Reading an antibody interface with a SET domain-containing protein

One arginine on a strand of our target, a SET domain-containing protein from Pseudobdellovibrionaceae, meets both chains of the starting antibody Fv, and further arginines lie close by.

The target: MSSPYDNPKAVVRRTRKYGRAVFAREDIRKGETIAVFDGPVLDDDFEPWTDDLRNHTIQVGPTEWRDSKGFARYLNHSCDPNCGIKNRNRVVAMRPIQAGEEITWDYEMTEKNDWWKMKCRCGSDLCRKQIGNYRNMPRKIREKYKGYISDWLTGPSKAKSRPPASKRSKSKS

The starting design: VH: QVQLQQSGPELVRPGASVKMSCKASGYTFTEHEMHWVKQRPGQALEWIGMIDPDIGFTTLNQKFRGKATLNVDKSSNTAYMQLSSLTSEDSAVYYCARDSGGFDYWGQGTTLTVSS VL: DIQMTQSPASLSASVGETVTITCRASENINDELTWYQQKQGKSPQLLVYNVKNLAEGVPSRFSGSGSGTQFSLKINSLQPEDFGGYFCQHSSPILYTFGGGTKLEVK

Here is the predicted structure of the unmutated complex.
Amino acid sequence: MSSPYDNPKAVVRRTRKYGRAVFAREDIRKGETIAVFDGPVLDDDFEPWTDDLRNHTIQVGPTEWRDSKGFARYLNHSCDPNCGIKNRNRVVAMRPIQAGEEITWDYEMTEKNDWWKMKCRCGSDLCRKQIGNYRNMPRKIREKYKGYISDWLTGPSKAKSRPPASKRSKSKS
Amino acid sequence: QVQLQQSGPELVRPGASVKMSCKASGYTFTEHEMHWVKQRPGQALEWIGMIDPDIGFTTLNQKFRGKATLNVDKSSNTAYMQLSSLTSEDSAVYYCARDSGGFDYWGQGTTLTVSS
Amino acid sequence: DIQMTQSPASLSASVGETVTITCRASENINDELTWYQQKQGKSPQLLVYNVKNLAEGVPSRFSGSGSGTQFSLKINSLQPEDFGGYFCQHSSPILYTFGGGTKLEVK
């Protein structure tokens, strides 16, 4: 398992509470690419949706999802993240990240749909408790993330999302 | 019963490479990280790195980048470490250890002697 | 990188005594500290993880304590099998660092 976009300054480790997570092994500068969801585009007609795919893909359009050929799929959610999304599928540091720090992004930067949500236990003072839909992201948080929310959410679009045949809600734990 | 069985002692010349093994039994190999540790005679333990045997990702101590390479063979439940460009400083006992919130099971160690 | 300073480097004691070994981190490591025992010629064995939790099968005469930068392993009423080496370890997602060790010898 590898991707040419996997930042060599990051590592994947198991955690006891959250499964796998990604950590900075070296300091990472603001603007560096961490990883890319560079797998094939899966649309709402795709089958079979395995539990693995349901848990590790991100929304890149109203009826489109992508996995990663590398470690992007192991990046966890935080309501106070250090990374955001450029384009539709590129995870980029929004601020400097110190060695040893967990690398995280806000899953609502890519997800806009009426069927998926998760309880969040990230522990941040900014924790929103329930995560699911960009539509529900508070205005103050959207301003904080300006420039780091997926283009499919911030660009002009009239298309409504449709669920994949058997896609389940994402879960942090 | 969890066991980590390491390959036998190695006597090699400077500049050579060596590949040692750690065969796991008594647990699901892919559910735990495998770590490697160096200990020179009478000295402290030194962490070399780890491999996640399910996904193949590794993390090395910076000191061992370019020196150690970690791999697994899932079909035989075996972890491997290759050491390259050997010098006398590489003469040590090398342990594999399973991580389960601490290194709860260790192999018996592989003694490497680098001699001219 | 975090440095782990273990003291004393060696310690002589008699069966029945209580001893304390210390480990100091160069910066705050929260509860990311583990203790191992290593008898002469043998592999290390896990004693204590996350500062104070005894590993399976470890007698209750062992106890770990501390937080932040200062940690201790206490062995109450030493038994003959307790003599040997002891190592502390800090663990992080990117680096494991061992203390220099303490050799516990019979007086």

That arginine is R13, with residues numbered sequentially along each chain rather than by an antibody convention. It forms a salt bridge with heavy-chain E33 and hydrogen bonds with the light-chain loop CDR-L3. Every structure and binding effect here comes from computation, and none from measurement. Each step mutates the best design so far, the incumbent, and is judged against it.

Problem. Would heavy-chain I55V be expected to hurt the antibody's grip on the target?

Solution. Yes, predicted binding is far weaker. In CDR-H2, I55 rests against the target's R20 and Y74. Valine is a carbon shorter and may fail to reach them, but the variant cannot be placed reliably on the target, so this remains an inference. We keep the starting design.

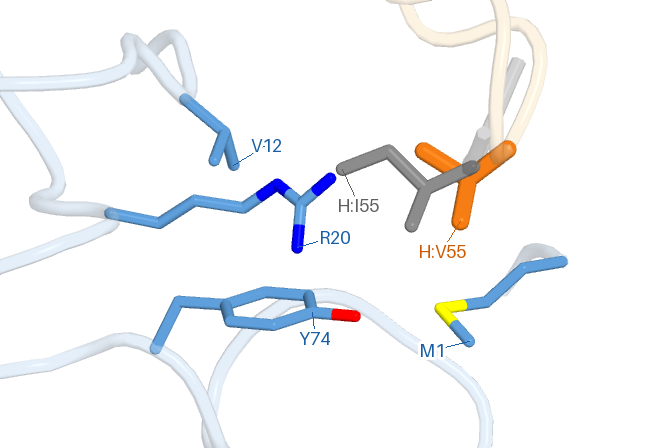
Heavy-chain I55V is laid onto the earlier pose, with the old side chain gray, the new one orange, and target M1, V12, R20 and Y74 blue. Only one of the repeated predictions is pictured each time, with dashes for its possible hydrogen bonds; the text follows the consensus of the predictions, so the two can differ.

Problem. Is a variant with heavy-chain D52W and D99W going to bind worse?

Solution. Yes, far worse by prediction, and its position on the target is uncertain. D52 in CDR-H2 forms salt bridges with target R14 and R20, while D99 in CDR-H3 only grazes target R13. Tryptophan removes negative charge and adds bulk, probably a poor exchange among arginines, though this step cannot divide the blame. Neither mutation stays.

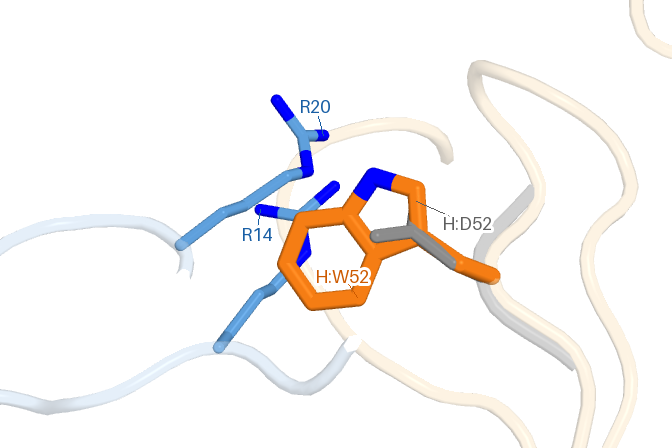
Heavy-chain D52W is laid onto the earlier pose beside target R14 and R20.

Problem. Which better describes heavy-chain T30S with T59P: a stronger binder than the incumbent, or a weaker one?

Solution. A weaker one, as modelled, so we drop both. The backbone of T30 in CDR-H1 hydrogen-bonds to target R14, which serine scarcely contacts. In CDR-H2, proline lies against target V11 just as threonine does. Light-chain S92 loses its backbone bond to target R13, while heavy-chain E33 and light-chain I94 add contact with target R14 and G100, respectively. The loops may have shifted, and either mutation could be responsible.

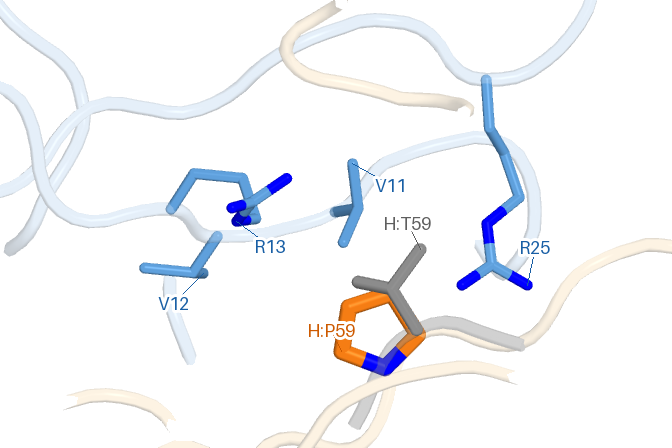
Heavy-chain T59P appears with target V11, V12, R13 and R25.

Problem. True or false: heavy-chain H32K would boost affinity for the target.

Solution. False; computed affinity falls steeply, and no dependable binding arrangement emerges. H32 in CDR-H1 only brushes target R14, so its contacts do not explain the loss. Perhaps histidine supports the loop, or a positive lysine is unwelcome near that arginine. The incumbent stands.

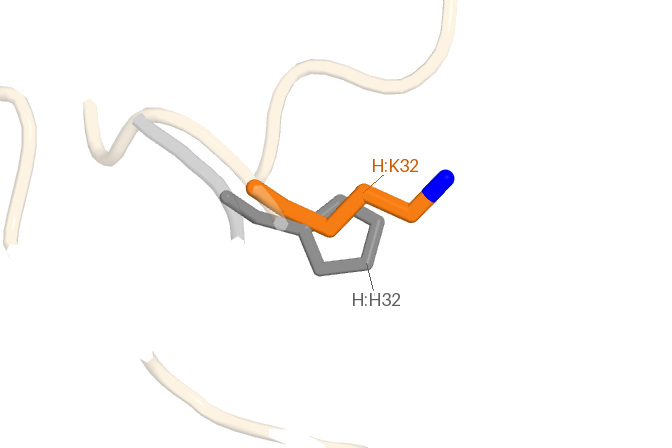
Heavy-chain H32K is shown with no target residue close enough to draw.

Problem. Would light-chain Y96F loosen the antibody's hold?

Solution. Yes, it is predicted to weaken binding, and the tyrosine stays. Y96 in CDR-L3 hydrogen-bonds to target R13. Phenylalanine sets a ring against that arginine but has no hydroxyl, and heavy-chain E33 gains some contact with target R14. The missing bond is a tempting explanation, although one substitution cannot establish that it is required.

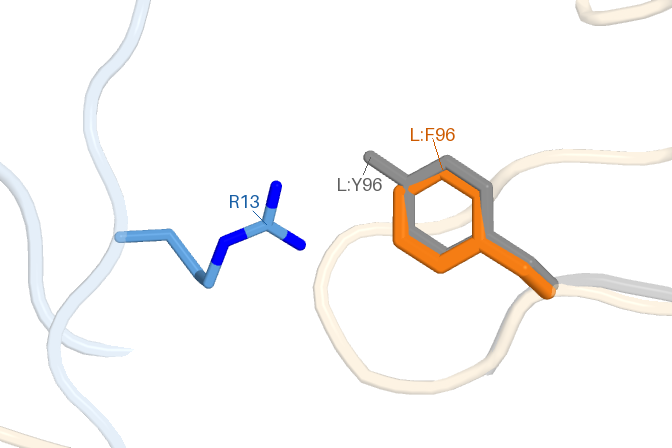
Light-chain Y96F is shown beside target R13.

Problem. Is light-chain S92T together with Y96I going to bind worse?

Solution. No, it is expected to bind about equally, which leaves the incumbent in place. Within CDR-L3, position 92 gives up its backbone bond to target R13, and isoleucine at 96 makes no lasting contact with the target. Light-chain I94 picks up target G100. These contacts do not explain the tie, but they qualify our last step: the tyrosine's bond seems dispensable in some settings, perhaps depending on how the loop settles.

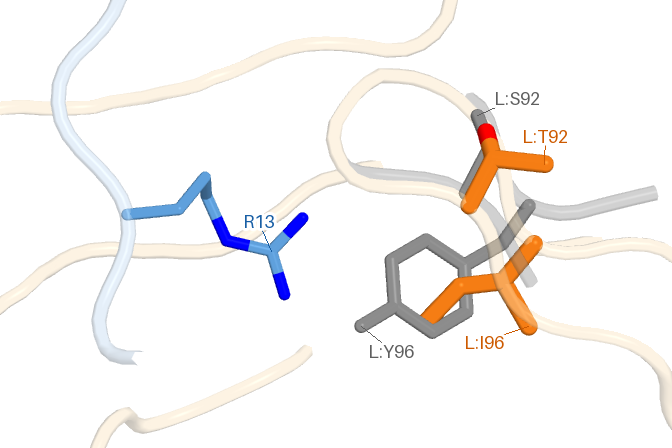
Light-chain S92T and Y96I appear with target R13.

Problem. Does heavy-chain F57Y with light-chain S91E make a stronger binder than the incumbent, or a weaker one?

Solution. A stronger one by prediction, and both mutations enter the new incumbent. F57 in CDR-H2 sits among target M1, V12, F71 and Y74. Tyrosine instead lies along target V11 and V12 and hydrogen-bonds to the backbone of A10. In CDR-L3, S91 has no consistent target partner, whereas glutamate reaches target R16 and forms a salt bridge.

Elsewhere, light-chain S92 loses its backbone bond to target R13, while heavy-chain E33 and light-chain I94 gain contact with target R14 and G100. Both new side chains offer plausible polar gains, but they arrive together, so we cannot credit either alone.

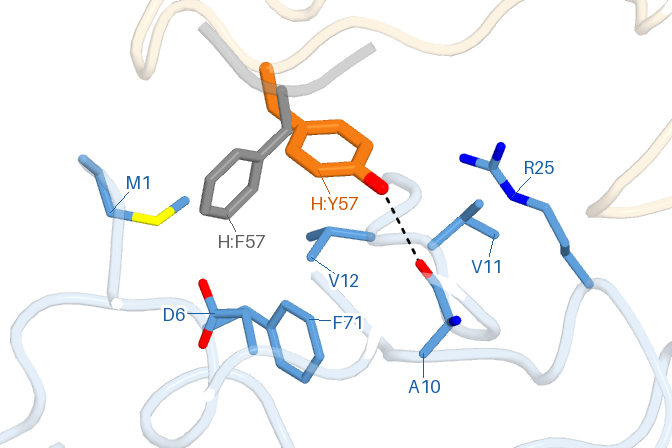
Heavy-chain F57Y is shown among target M1, D6, A10, V11, V12, R25 and F71.

Problem. True or false: light-chain S92L would raise affinity.

Solution. False; modelled affinity drops a long way, so serine remains. Both the old and the new residue only skim target R13, leaving the result unexplained by target contacts. The larger leucine might crowd CDR-L3 itself.

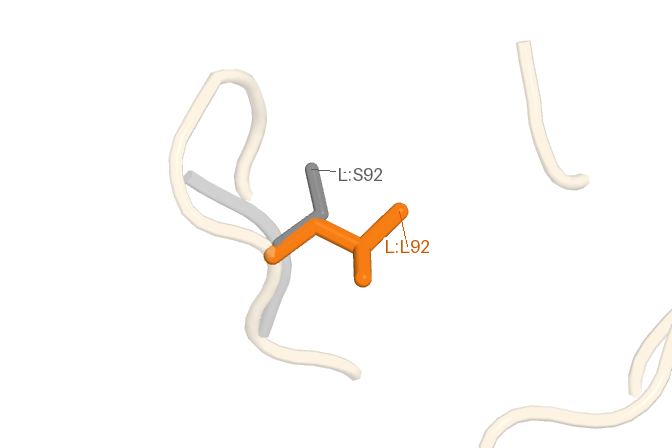
Light-chain S92L is shown with no target residue near enough to include.

Problem. Would heavy-chain T30L with Y57P hurt the antibody's grip?

Solution. Yes, predicted binding weakens greatly, and we discard the pair. Leucine at 30 preserves the backbone bond to target R14. Proline at 57 loses the tyrosine's bond to target A10 and its contact with V11 and V12, and light-chain I94 slips away from target G100. The contacts cast suspicion on proline, which also constrains the backbone, but the mutations are not separated here.

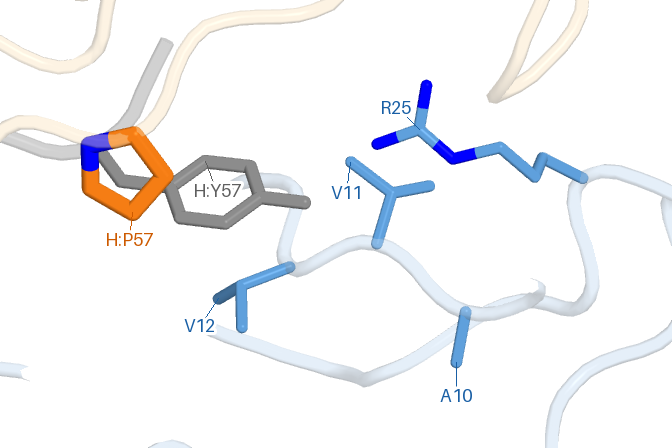
Heavy-chain Y57P appears with target A10, V11, V12 and R25.

Problem. Is heavy-chain I55D with Y57V going to bind the target worse?

Solution. Yes, much worse in the computation, with no trustworthy placement, so neither is kept. The incumbent uses I55 against target R20 and Y74, and Y57 along target A10 to V12. Aspartate might look attractive near an arginine, but these mutations strip nonpolar surface from CDR-H2, which probably outweighs any charge attraction.

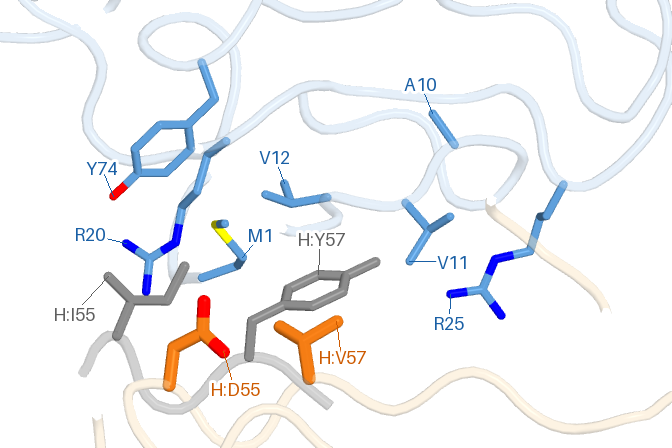
Heavy-chain Y57V and I55D are shown with target M1, A10, V11, V12, R20, R25 and Y74.

Problem. Which describes heavy-chain D52W on its own: stronger than the incumbent, or weaker?

Solution. Far weaker, by prediction, and we retain aspartate. Its salt bridges to target R14 and R20 are impossible for tryptophan, and the variant finds no convincing fit. In this incumbent D52W suffices for a large loss without D99W, though we cannot tell lost charge from added bulk.

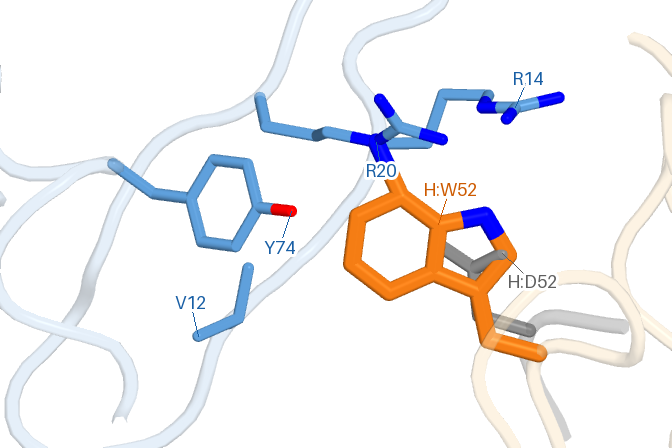
Heavy-chain D52W appears with target V12, R14, R20 and Y74.

Problem. True or false: heavy-chain E33Y with light-chain P93W would increase affinity.

Solution. False; expected affinity falls sharply, and the incumbent is unchanged. E33 pairs with the charge of target R13, lies against R14 and hydrogen-bonds to its backbone. P93 bonds to target R13 through its own backbone and nestles against F23. Large aromatic residues plausibly disrupt the surroundings of R13 from both chains, but the variant's binding geometry is too uncertain to confirm it.

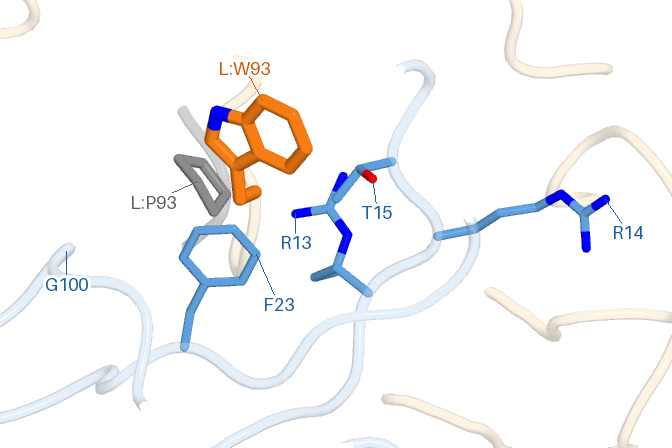
Light-chain P93W is shown with target R13, R14, T15, F23 and G100.

Problem. Would heavy-chain G101K hurt the antibody's hold on the target?

Solution. No, it is predicted to improve it, and this variant becomes the incumbent. Glycine and lysine alike make only glancing contact with target R16. The change appears in their CDR-H3 neighbours: D99 gains a salt bridge with R16, and S100 a backbone hydrogen bond to it. Lysine therefore seems to act indirectly, perhaps because replacing a flexible glycine favors a loop shape that faces the arginine.

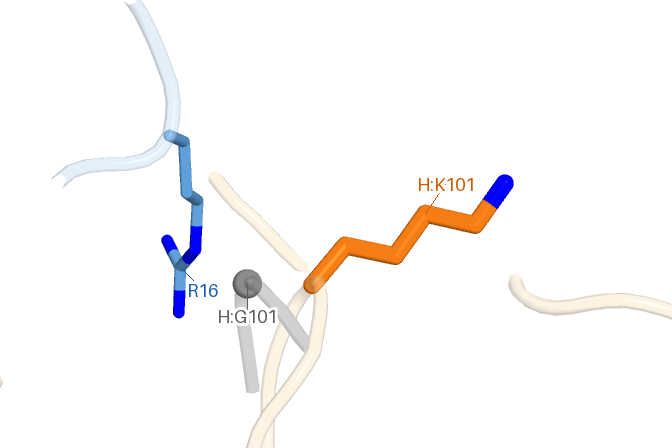
Heavy-chain G101K is shown near target R16.

Problem. Is the heavy-chain E31D variant going to bind worse?

Solution. No, modelled binding is about equal, and we stay with glutamate. Either residue in this CDR-H1 position hydrogen-bonds to target R14 through its backbone, so shortening the side chain while keeping its charge presumably disturbs little.

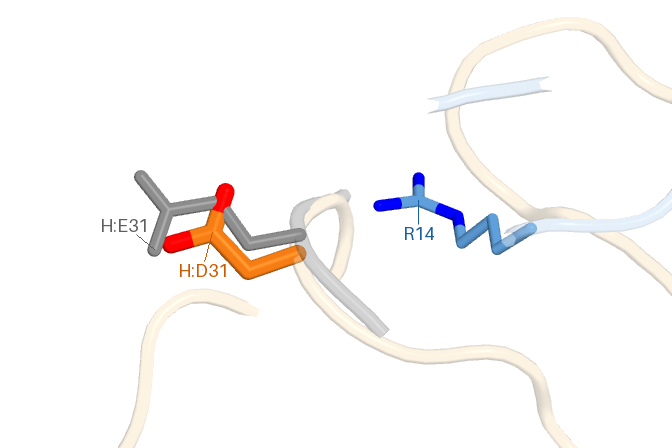
Heavy-chain E31D appears beside target R14.

Problem. Is light-chain I94W a stronger binder than the incumbent, or a weaker one?

Solution. A weaker one, as computed, so isoleucine stays. Both side chains in CDR-L3 lie against target R25, A99 and G100. The variant even adds contacts, from heavy-chain Y57 to target V11 and the backbone of V12, and a salt bridge from heavy-chain D99 to target R13. These gains do not explain a loss; accommodating the large ring may carry a cost of its own.

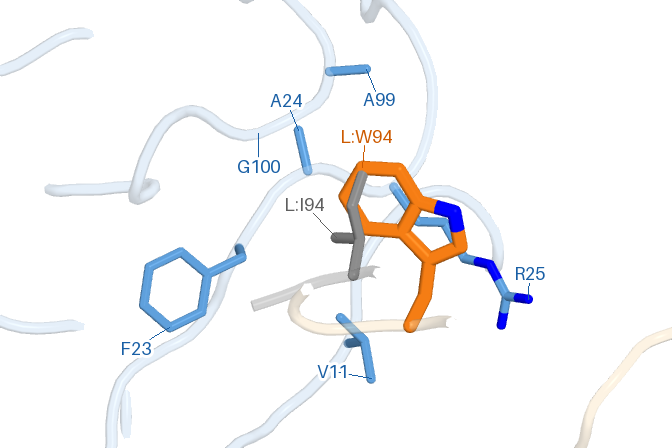
Light-chain I94W is shown with target V11, F23, A24, R25, A99 and G100.

The best design overall carries heavy-chain F57Y and G101K with light-chain S91E. It is predicted to bind far better than the start, through a confidently modelled interface.

Its sequence: VH: QVQLQQSGPELVRPGASVKMSCKASGYTFTEHEMHWVKQRPGQALEWIGMIDPDIGYTTLNQKFRGKATLNVDKSSNTAYMQLSSLTSEDSAVYYCARDSKGFDYWGQGTTLTVSS VL: DIQMTQSPASLSASVGETVTITCRASENINDELTWYQQKQGKSPQLLVYNVKNLAEGVPSRFSGSGSGTQFSLKINSLQPEDFGGYFCQHESPILYTFGGGTKLEVK

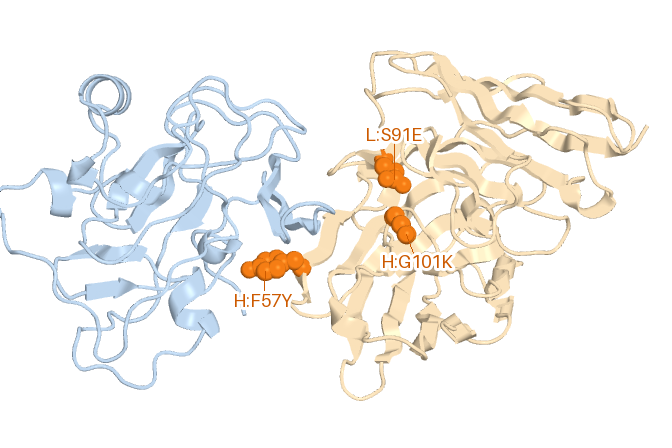
The whole final complex shows the target in pale blue and the antibody in pale orange, with side chains that differ from the start as orange spheres.

What, then, does this target want? The predictions favor acidic side chains facing its arginines: heavy-chain E33 for target R13, heavy-chain D52 for R14 and R20, heavy-chain D54 for R20, and heavy-chain D99 with light-chain E91 for R16. Heavy-chain K101 appears to help CDR-H3 make that approach. Backbone bonds from heavy-chain positions 30, 31 and 100 and light-chain P93 complete the network, and heavy-chain position 31 accepts either acid.

Beside those charges, the predictions favor well-fitted nonpolar surface: isoleucine at heavy-chain 55 and light-chain 94, and tyrosine at heavy-chain 57 against target V12. That tyrosine bonds to the backbone of target F71 in the final model, rather than A10, so its exact partner is uncertain. Tyrosine is also preferred to phenylalanine at light-chain 96, although isoleucine is tolerated there alongside S92T.

The predictions argue against shortening heavy-chain I55, placing lysine at heavy-chain 32, or introducing tryptophan at heavy-chain 52, leucine at light-chain 92 or tryptophan at light-chain 94. Prolines at heavy-chain 57 and 59, and aromatics at heavy-chain 33 and light-chain 93, also deserve caution, though they appear only in paired mutations.